Designing a minibinder against a UvrD-like helicase domain, one mutant at a time

The target is a UvrD-like helicase ATP-binding domain-containing protein, and the sequence used here may be one domain of it. The binder is a minibinder of 64 residues. The two chains are given first, since every residue below is named by its place in them.

Target sequence: MAKQVILAVAGAGKTYHICHSIDPKKKNLILAFTHENINNIQKELCHAFGKVPQCTTISTFDAFVYRELILPYEPSIGEHFSFPKFRSNGICMIDPPRKTFTINGKCLANPKYKPKNQFAHYITPEKQYYCANLSELILHIKKNGSSLIKRLVERIRFFYDNVLIDEFQDFREFDYDLIIKLSQRLENVTLVGDFFQHSVSGTNNSGKPFKKKSTEVSYNDFVDELRSLGFDIDTKTLTKSRRCSNEVCRYVSDKLGIEISSSGINQGSVFWIDKNADDILRNKDIVKLVYNDAAKYRFRAMNWSYSKGATLGAVCVILTKDFENLAKDSFTTTGIPASTINKLYVAMTRSCGNLFLMKHSTFQRLRNYYKK

Starting binder sequence: MYSEEEIKILKTALFEAENNLAEGDEALLKFNFGGETYRIDLSDEKEKKEFIKFAKEILKEAEK

Here is the predicted structure of the unmutated complex.
Amino acid sequence: MAKQVILAVAGAGKTYHICHSIDPKKKNLILAFTHENINNIQKELCHAFGKVPQCTTISTFDAFVYRELILPYEPSIGEHFSFPKFRSNGICMIDPPRKTFTINGKCLANPKYKPKNQFAHYITPEKQYYCANLSELILHIKKNGSSLIKRLVERIRFFYDNVLIDEFQDFREFDYDLIIKLSQRLENVTLVGDFFQHSVSGTNNSGKPFKKKSTEVSYNDFVDELRSLGFDIDTKTLTKSRRCSNEVCRYVSDKLGIEISSSGINQGSVFWIDKNADDILRNKDIVKLVYNDAAKYRFRAMNWSYSKGATLGAVCVILTKDFENLAKDSFTTTGIPASTINKLYVAMTRSCGNLFLMKHSTFQRLRNYYKK
Amino acid sequence: MYSEEEIKILKTALFEAENNLAEGDEALLKFNFGGETYRIDLSDEKEKKEFIKFAKEILKEAEK
């Protein structure tokens, strides 16, 4: 066992692989980005072993960092900022003040912002850690040729034999940097993710590891970077979707340039919707995937980004203007941001049955009849 | 009596005391437990042994 990254495709069974590949007698640490991911891991461990193995710990990354990497070292962290008896009152889920804002295209300094060398950058006046800055805080602590990272690695090695991180593409900036620095010093680490599902949630898709100076990082550049950091890269184990049909996978590959193939477990075809659009919108058995504002429509809908992680039956993806010409042989993704392409990839790969596609222009003819 | 978070803190402190992992020239182990801030001098063998005994007793009771 070594330091590895497993790069998967949508529906390839990342969580299944993680849960069925561990040794239940070892001290396993399984980390994921969301509570929904954690719930799925718990279910799958129960399928694999009859229960969550007693020596296996499952946590969100943020909860792990707070409870196991921050709290045990709290006086040392406080002392770095001249507060040697600091005791926190928990975490704050509200984001810290940004350094600047933009008002009418004008960039203004935020007077509430506190610089990184002040403790107030990392904690609220009520002595709560900003959840968003936990990894930055750890990475900031450096003293006399020794860093907090070294102590944290020794702690992790003592309590855990094996570290696995699911949904690795969801970790950005300081979270990414912290994972890399810890992983480089650990003996048994497995990072599992789908590169093409990065940057699909939230409003901010800038930064490490998926952008460098506003330039998109390619799949190959991402792989090369991880190899240079000492990871073995597995691009072959999780390459077949257990969710999507052969036809859906072929359509995604042909149109989005994202390599995905089907295991053949599920059947389904790709259908373009025009004359029967009203029937599809009224069909309660078909989830409509819209780019935004799903709650504002009188039909069963979900936003493209919020569908991430879901397995749905038949779906109808309602396209945006960027993809108006998706059906044409001449269509390319040239000029479309990676985050936008990845959101459509997520939406098109939710179906375990038929995939219906509706042009932007087709939906616009009907949109006002279905708004609440 | 003690939260899961406090038990984890104490387990970490015990591990660091048993392995002499305190930072810097001071050899001080620093942690918050039970509403108090502790500073244990790991270079003082008597103080270290007393802390280890204290921590083990609490952790044993917490497992009942």

Both the structures and the outcomes here are computed by a prediction model, not measured, and real binding may differ.

The starting design met the target with its first helix, the loop after it, and two strands. On the helix, the binder's Glu5 and Lys8 formed salt bridges with the target's Arg67 and Glu68, while Ile9 rested against Leu71 and Pro72. Further along, Lys11 and Phe15 reached the target's Phe159 and Phe158, Thr12 hydrogen-bonded to Arg155, and Glu16 formed a salt bridge with Arg151. On the strands, the binder's Lys30 and Arg39 both paired with the target's Glu79, Asn32 and Thr37 lay against Pro75, and the backbone of Gly35 hydrogen-bonded to Arg87. The target's side of this interface is thus a mix of aromatic rings, prolines and many charged groups.

The first mutant carried F15Y and R39F. The binder's Phe15, on the helix, had packed against the target's Glu154 and Phe158, and Arg39, on the second strand, had held a salt bridge with Glu79. By the model, this mutant was about as likely to bind as the starting design, which stayed the running best. Tyr15 kept its contact with Phe158 and hydrogen-bonded to Glu154, while Phe39 gave up the salt bridge and lay against Lys85. A polar gain at one site may have offset a lost charge pair at the other, but the two mutations were not tested apart.

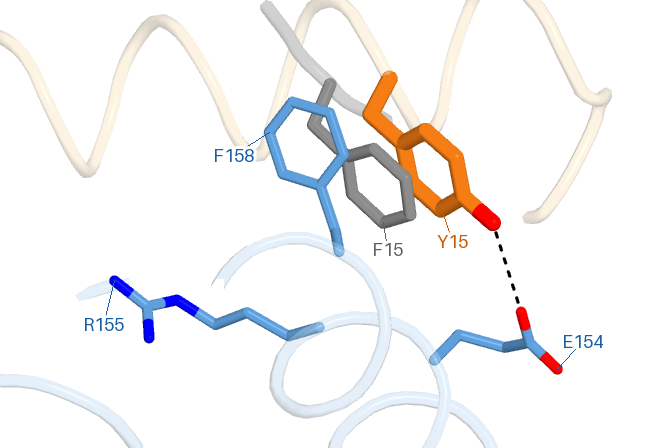
F15Y in close-up, with the old side chain in gray, the new one in orange, and the target's Glu154, Arg155 and Phe158 in blue. These views use one predicted model apiece and draw its polar contacts as dashes; the text goes by what most predictions agree on, which may be fewer bonds.

The second mutant paired F15Y with E36K. Phe15 had the contacts just described, and Glu36, on the second strand, had no steady contact with the target. This mutant was more likely to bind, by the model, so both mutations were carried forward. Tyr15 again hydrogen-bonded to the target's Glu154 and packed on Phe158, and Lys36 still touched nothing steadily. Tyrosine's hydroxyl plausibly suits a spot that has both an acid and an aromatic ring, but the gain can't be assigned to either mutation alone.

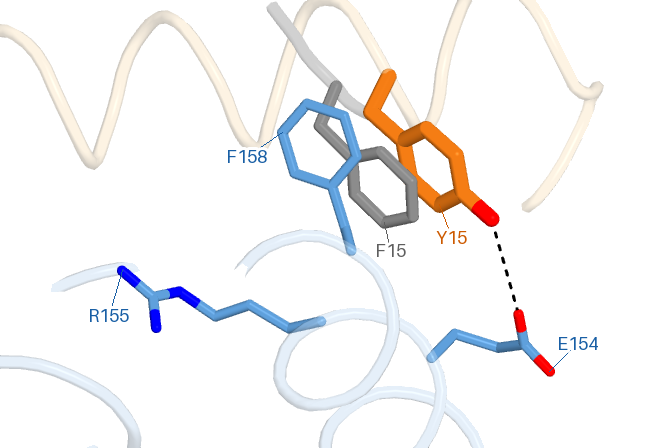
F15Y in close-up, beside the target's Glu154, Arg155 and Phe158.

The third mutant changed three residues: E5Q and K8R on the helix and K30L on the first strand. In the running best, Glu5 formed a salt bridge with the target's Arg67. Lys8 paired with Glu68, packed on Phe159 and hydrogen-bonded to Tyr160. Lys30 paired with Glu79 and lay against Pro75, with the like-charged Lys143 close by. The model rated the triple mutant more likely to bind, and all three mutations were kept. Gln5 now hydrogen-bonded to the backbone of Arg67, Arg8 kept all of the lysine's contacts despite sitting near the target's Arg155, and Leu30 packed on Pro75, Ser76 and Glu79. Nearby, Lys11 and Thr12 gained contact with Phe158, though Glu16 lost a hydrogen bond to Tyr73 and Asn32 lost one to Glu74. A greasy leucine probably suits Pro75, but the three mutations came together and share the credit.

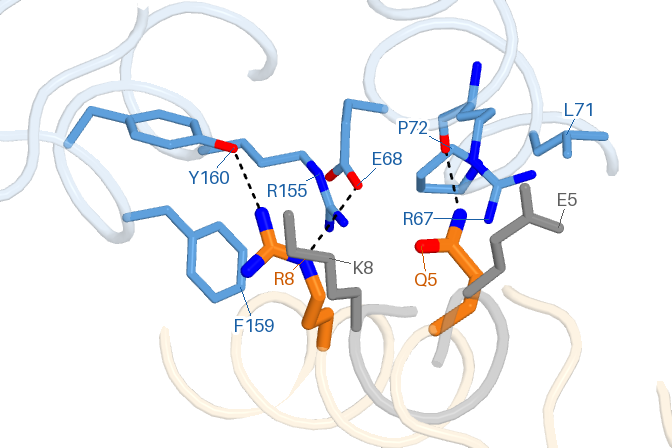
K8R and E5Q in close-up, with the target's Arg67, Glu68, Leu71, Pro72, Arg155, Phe159 and Tyr160.

Next came E23Q, in the loop after the helix, where Glu23 had no steady contact in the running best. The prediction hardly moved: the mutant was about as likely to bind, and Glu23 stayed. Gln23 did pack against the target's Arg151, but it carries no charge to pair with that arginine, which may be why the new contact counted for little.

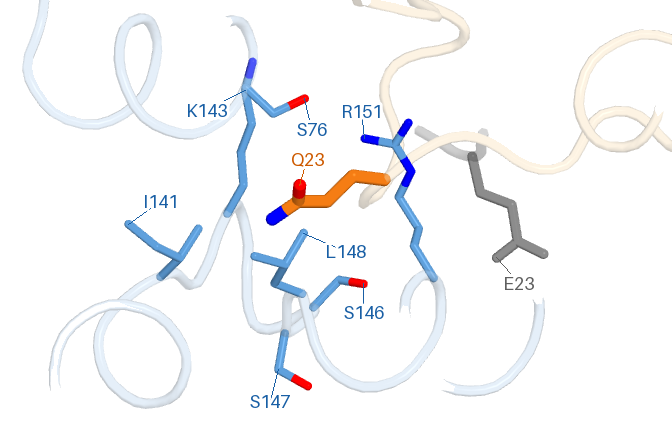
E23Q in close-up, the old binder laid onto the new pose, with the target's Ser76, Ile141, Lys143, Ser146, Ser147, Leu148 and Arg151.

The mutation I9V trimmed a helix residue that packed on the target's Pro72. This mutant was less likely to bind, by the model, and the running best kept its isoleucine. Val9 still touched Pro72, while the hydrogen bond from the backbone of the binder's Gly35 to Arg87 was lost. Valine is smaller than isoleucine, so it probably covers the proline less fully.

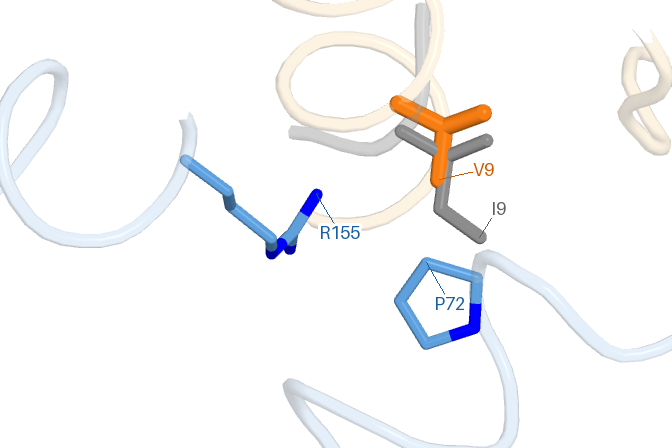
I9V in close-up, beside the target's Pro72 and Arg155.

R8K then put lysine back at position 8 and left the rest of the running best alone. Arg8 had paired with the target's Glu68, packed on Phe159 and hydrogen-bonded to Tyr160, with Arg155 nearby. With lysine there, binding was predicted to be less likely, so Arg8 stayed. Lys8 kept every one of those contacts, and the only recorded loss was the binder's Thr12 packing on Phe158. The contacts therefore explain little, though arginine's larger charged group may fit this mix of acid and aromatic rings better. Since this mutant changed one residue only, it supports K8R as a real contributor to the earlier gain, within the model.

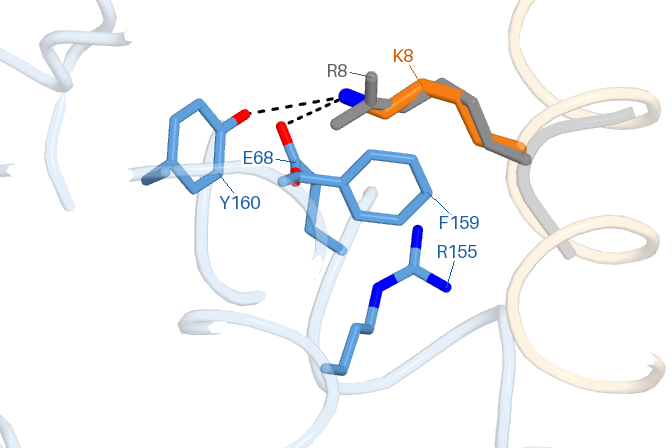
R8K in close-up, with the target's Glu68, Arg155, Phe159 and Tyr160.

Two mutants tested Asp25, a loop residue that made only a slight contact with the target's Asn144. The first was D25Q. It came out level with the running best, and Asp25 was retained. Gln25 touched Asn144 just as lightly, and the backbone of Arg8 gained a hydrogen bond to Arg155. A residue at the edge of the interface probably has little to win or lose.

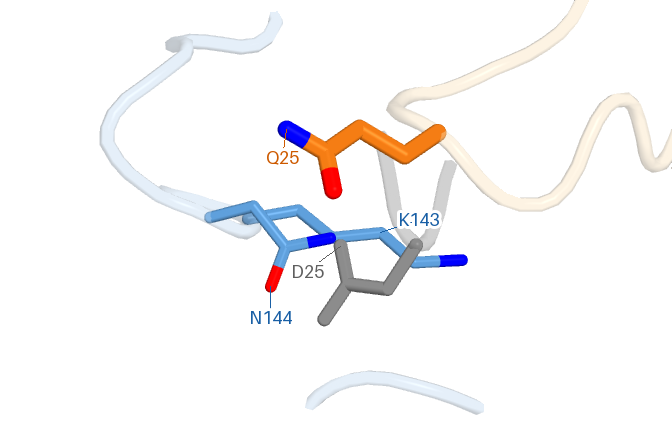
D25Q in close-up, near the target's Lys143 and Asn144.

The second was D25S, which put a shorter side chain at the same place. Again the model saw no real difference in the likelihood of binding, and the aspartate remained. Ser25 had no steady contact with the target, and the same backbone hydrogen bond from Arg8 appeared. Losing so slight a contact seems to have cost nothing.

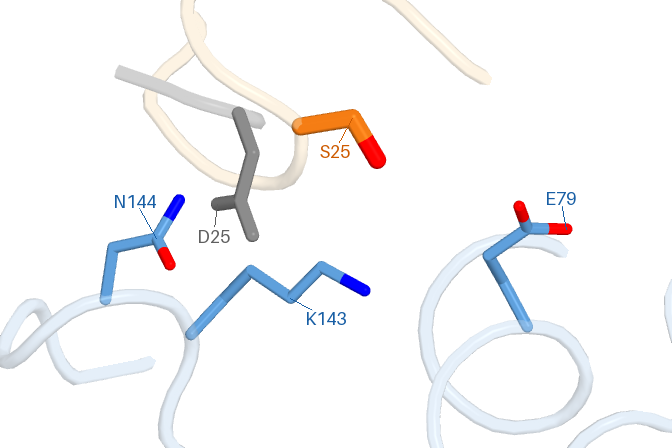
D25S in close-up, near the target's Glu79, Lys143 and Asn144.

E16R reversed a charge on the helix, where Glu16 formed a salt bridge with the target's Arg151. This mutant was far less likely to bind, by the model, and Glu16 was kept. The model no longer placed the binder with confidence, so no new contacts can be read. The likely cause is plain: an arginine facing Arg151 swaps attraction for repulsion.

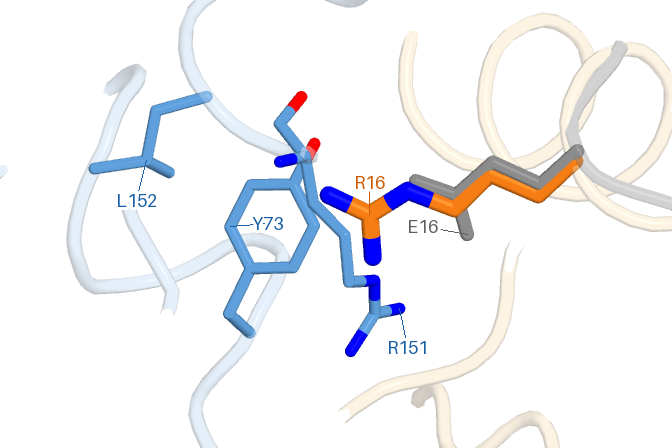
E16R in close-up, the mutant laid onto the earlier design's pose, with the target's Tyr73, Arg151 and Leu152.

T37G removed a side chain from the second strand, where Thr37 packed on the target's Pro75. The predicted chance of binding fell sharply, and the threonine stayed. Gly37 made only a faint contact with Arg87, and a new hydrogen bond from the backbone of Leu30 to Arg151 did not make up for it. Glycine has no side chain to lay against the proline, which probably accounts for at least part of the drop.

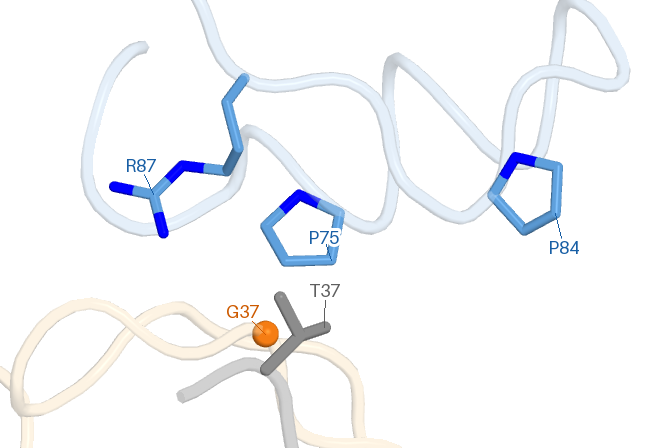
T37G in close-up, beside the target's Pro75, Pro84 and Arg87.

A22V enlarged a small loop residue that had no steady contact with the target. The mutant was more likely to bind, by the model, and Val22 joined the running best. The new side chain only just reached Arg151. The extra bulk may help a little there, but so slight a contact does not fully explain the gain.

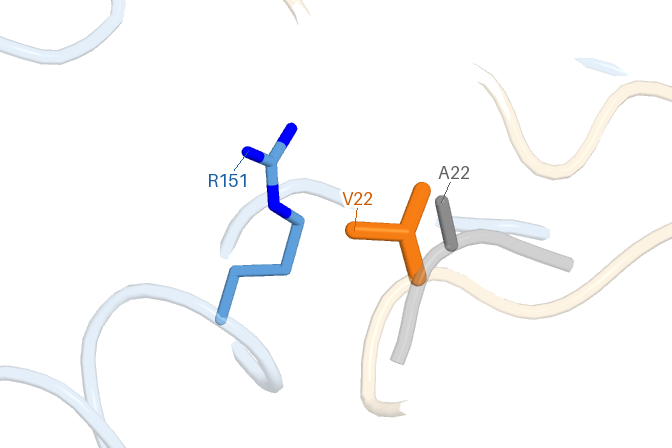
A22V in close-up, beside the target's Arg151.

The next mutant combined R8E, T12M and T37G. Arg8 had its contacts with Glu68, Phe159 and Tyr160; Thr12 hydrogen-bonded to Arg155 and packed on it, Phe158 and Phe159; and Thr37 packed on Pro75 and hydrogen-bonded to Arg87. The triple mutant was far less likely to bind, by the model, and none of its mutations was kept. It had no reliable predicted placement, so there are no new contacts to describe. T37G had already done similar harm alone. R8E would set an acid against the target's Glu68, which probably hurt too, but the separate effects of R8E and T12M remain unknown.

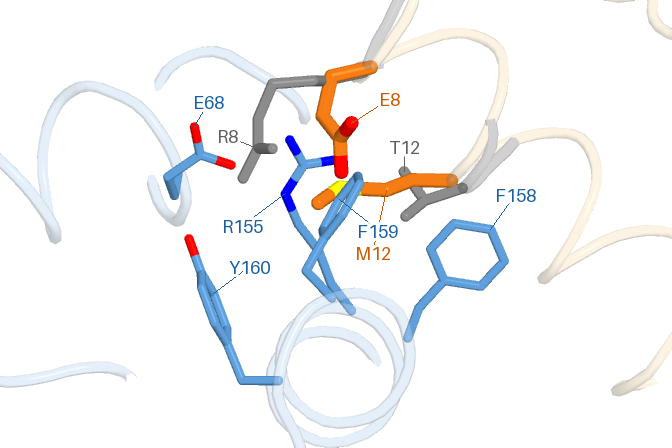
T12M and R8E in close-up, the mutant laid onto the earlier design's pose, with the target's Glu68, Arg155, Phe158, Phe159 and Tyr160.

E26P replaced a loop residue, Glu26, that formed a salt bridge with the target's Lys143. The model judged this mutant more likely to bind, and Pro26 was carried forward. It had no steady contact with the target, so the salt bridge was lost without replacement. The contacts don't explain the gain; they show only that this charge pair was not essential to the prediction.

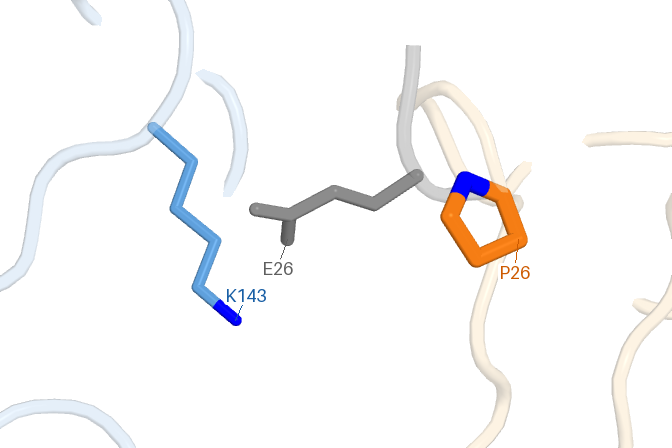
E26P in close-up, beside the target's Lys143.

N32D added a charge on the first strand, where Asn32 packed on the target's Pro75 and Arg87 and hydrogen-bonded to Arg87. In predicted likelihood of binding it matched the running best, which kept its asparagine. Asp32 formed a salt bridge with Arg87, as opposite charges should. Elsewhere, the backbone hydrogen bonds from Arg8 to Arg155 and from Gly35 to Arg87 were lost, as was Thr37's packing on Pro75, and these losses may have cancelled the benefit.

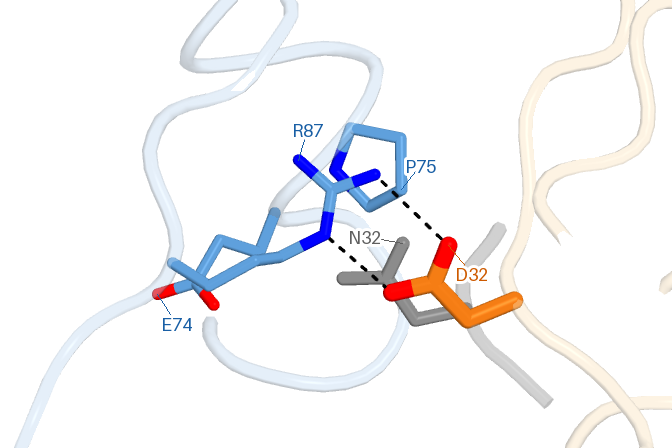
N32D in close-up, with the target's Glu74, Pro75 and Arg87.

Y15L returned to the middle of the helix, where Tyr15 now packed on the target's Phe158. The mutant was about as likely to bind, by the model, and Tyr15 stayed. Leu15 packed on both Glu154 and Phe158, while Thr12 lost its packing on the two phenylalanines and the backbone of Arg8 lost its hydrogen bond to Arg155. Leucine is also nonpolar enough to sit against Phe158, so an aromatic ring does not seem to be required.

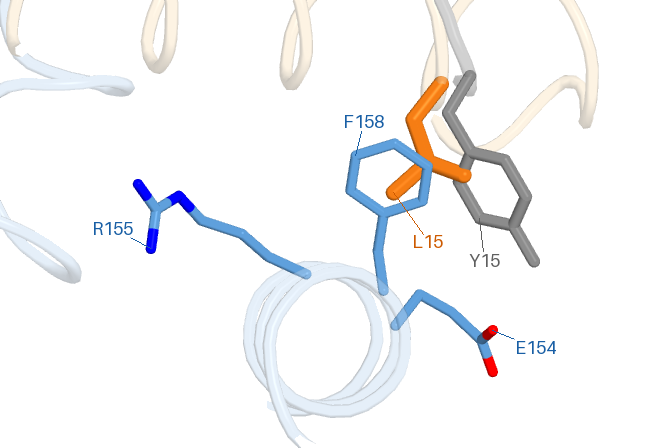
Y15L in close-up, beside the target's Glu154, Arg155 and Phe158.

That was the last mutant, and the overall best was the one that added E26P. It carried E5Q, K8R, F15Y, A22V, E26P, K30L and E36K, and was far more likely to bind than the starting design, by the model.

Final binder sequence: MYSEQEIRILKTALYEAENNLVEGDPALLLFNFGGKTYRIDLSDEKEKKEFIKFAKEILKEAEK

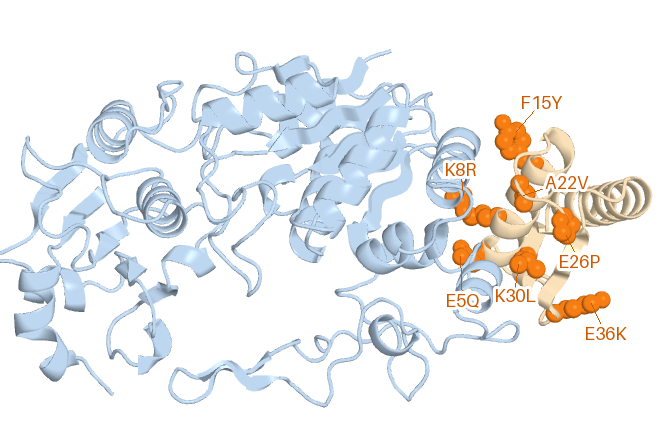
The whole final complex, with the target in pale blue, the binder in pale orange, and the side chains that differ from the start shown as orange spheres.

What does this target want from a binder? The predictions favor a helix that matches its charges and covers its rings. Position 8 wants a positive side chain facing Glu68, with arginine preferred to lysine. Position 16 wants an acid facing Arg151, and a positive charge there should be avoided. Position 9 favors the fuller isoleucine over valine against Pro72. Position 15, against Phe158, accepts tyrosine or leucine about equally. Thr12 touches Arg155 and both phenylalanines, but its only replacement came alongside other mutations, so its importance is unproven.

On the strands, position 37 needs a side chain against Pro75; threonine served and glycine did not. Position 32 works with asparagine or aspartate near Arg87. Leucine at 30 and glutamine at 5 came in with a successful group, so they are reasonable choices, not proven ones. In the loop, valine at 22 and proline at 26 were favored for reasons the contacts don't make clear, while positions 23 and 25 tolerated change and offered little. The broader lesson is to protect the well-placed charges and the packing on Pro72 and Pro75 first, and not to assume that every added contact, or every salt bridge, improves the prediction.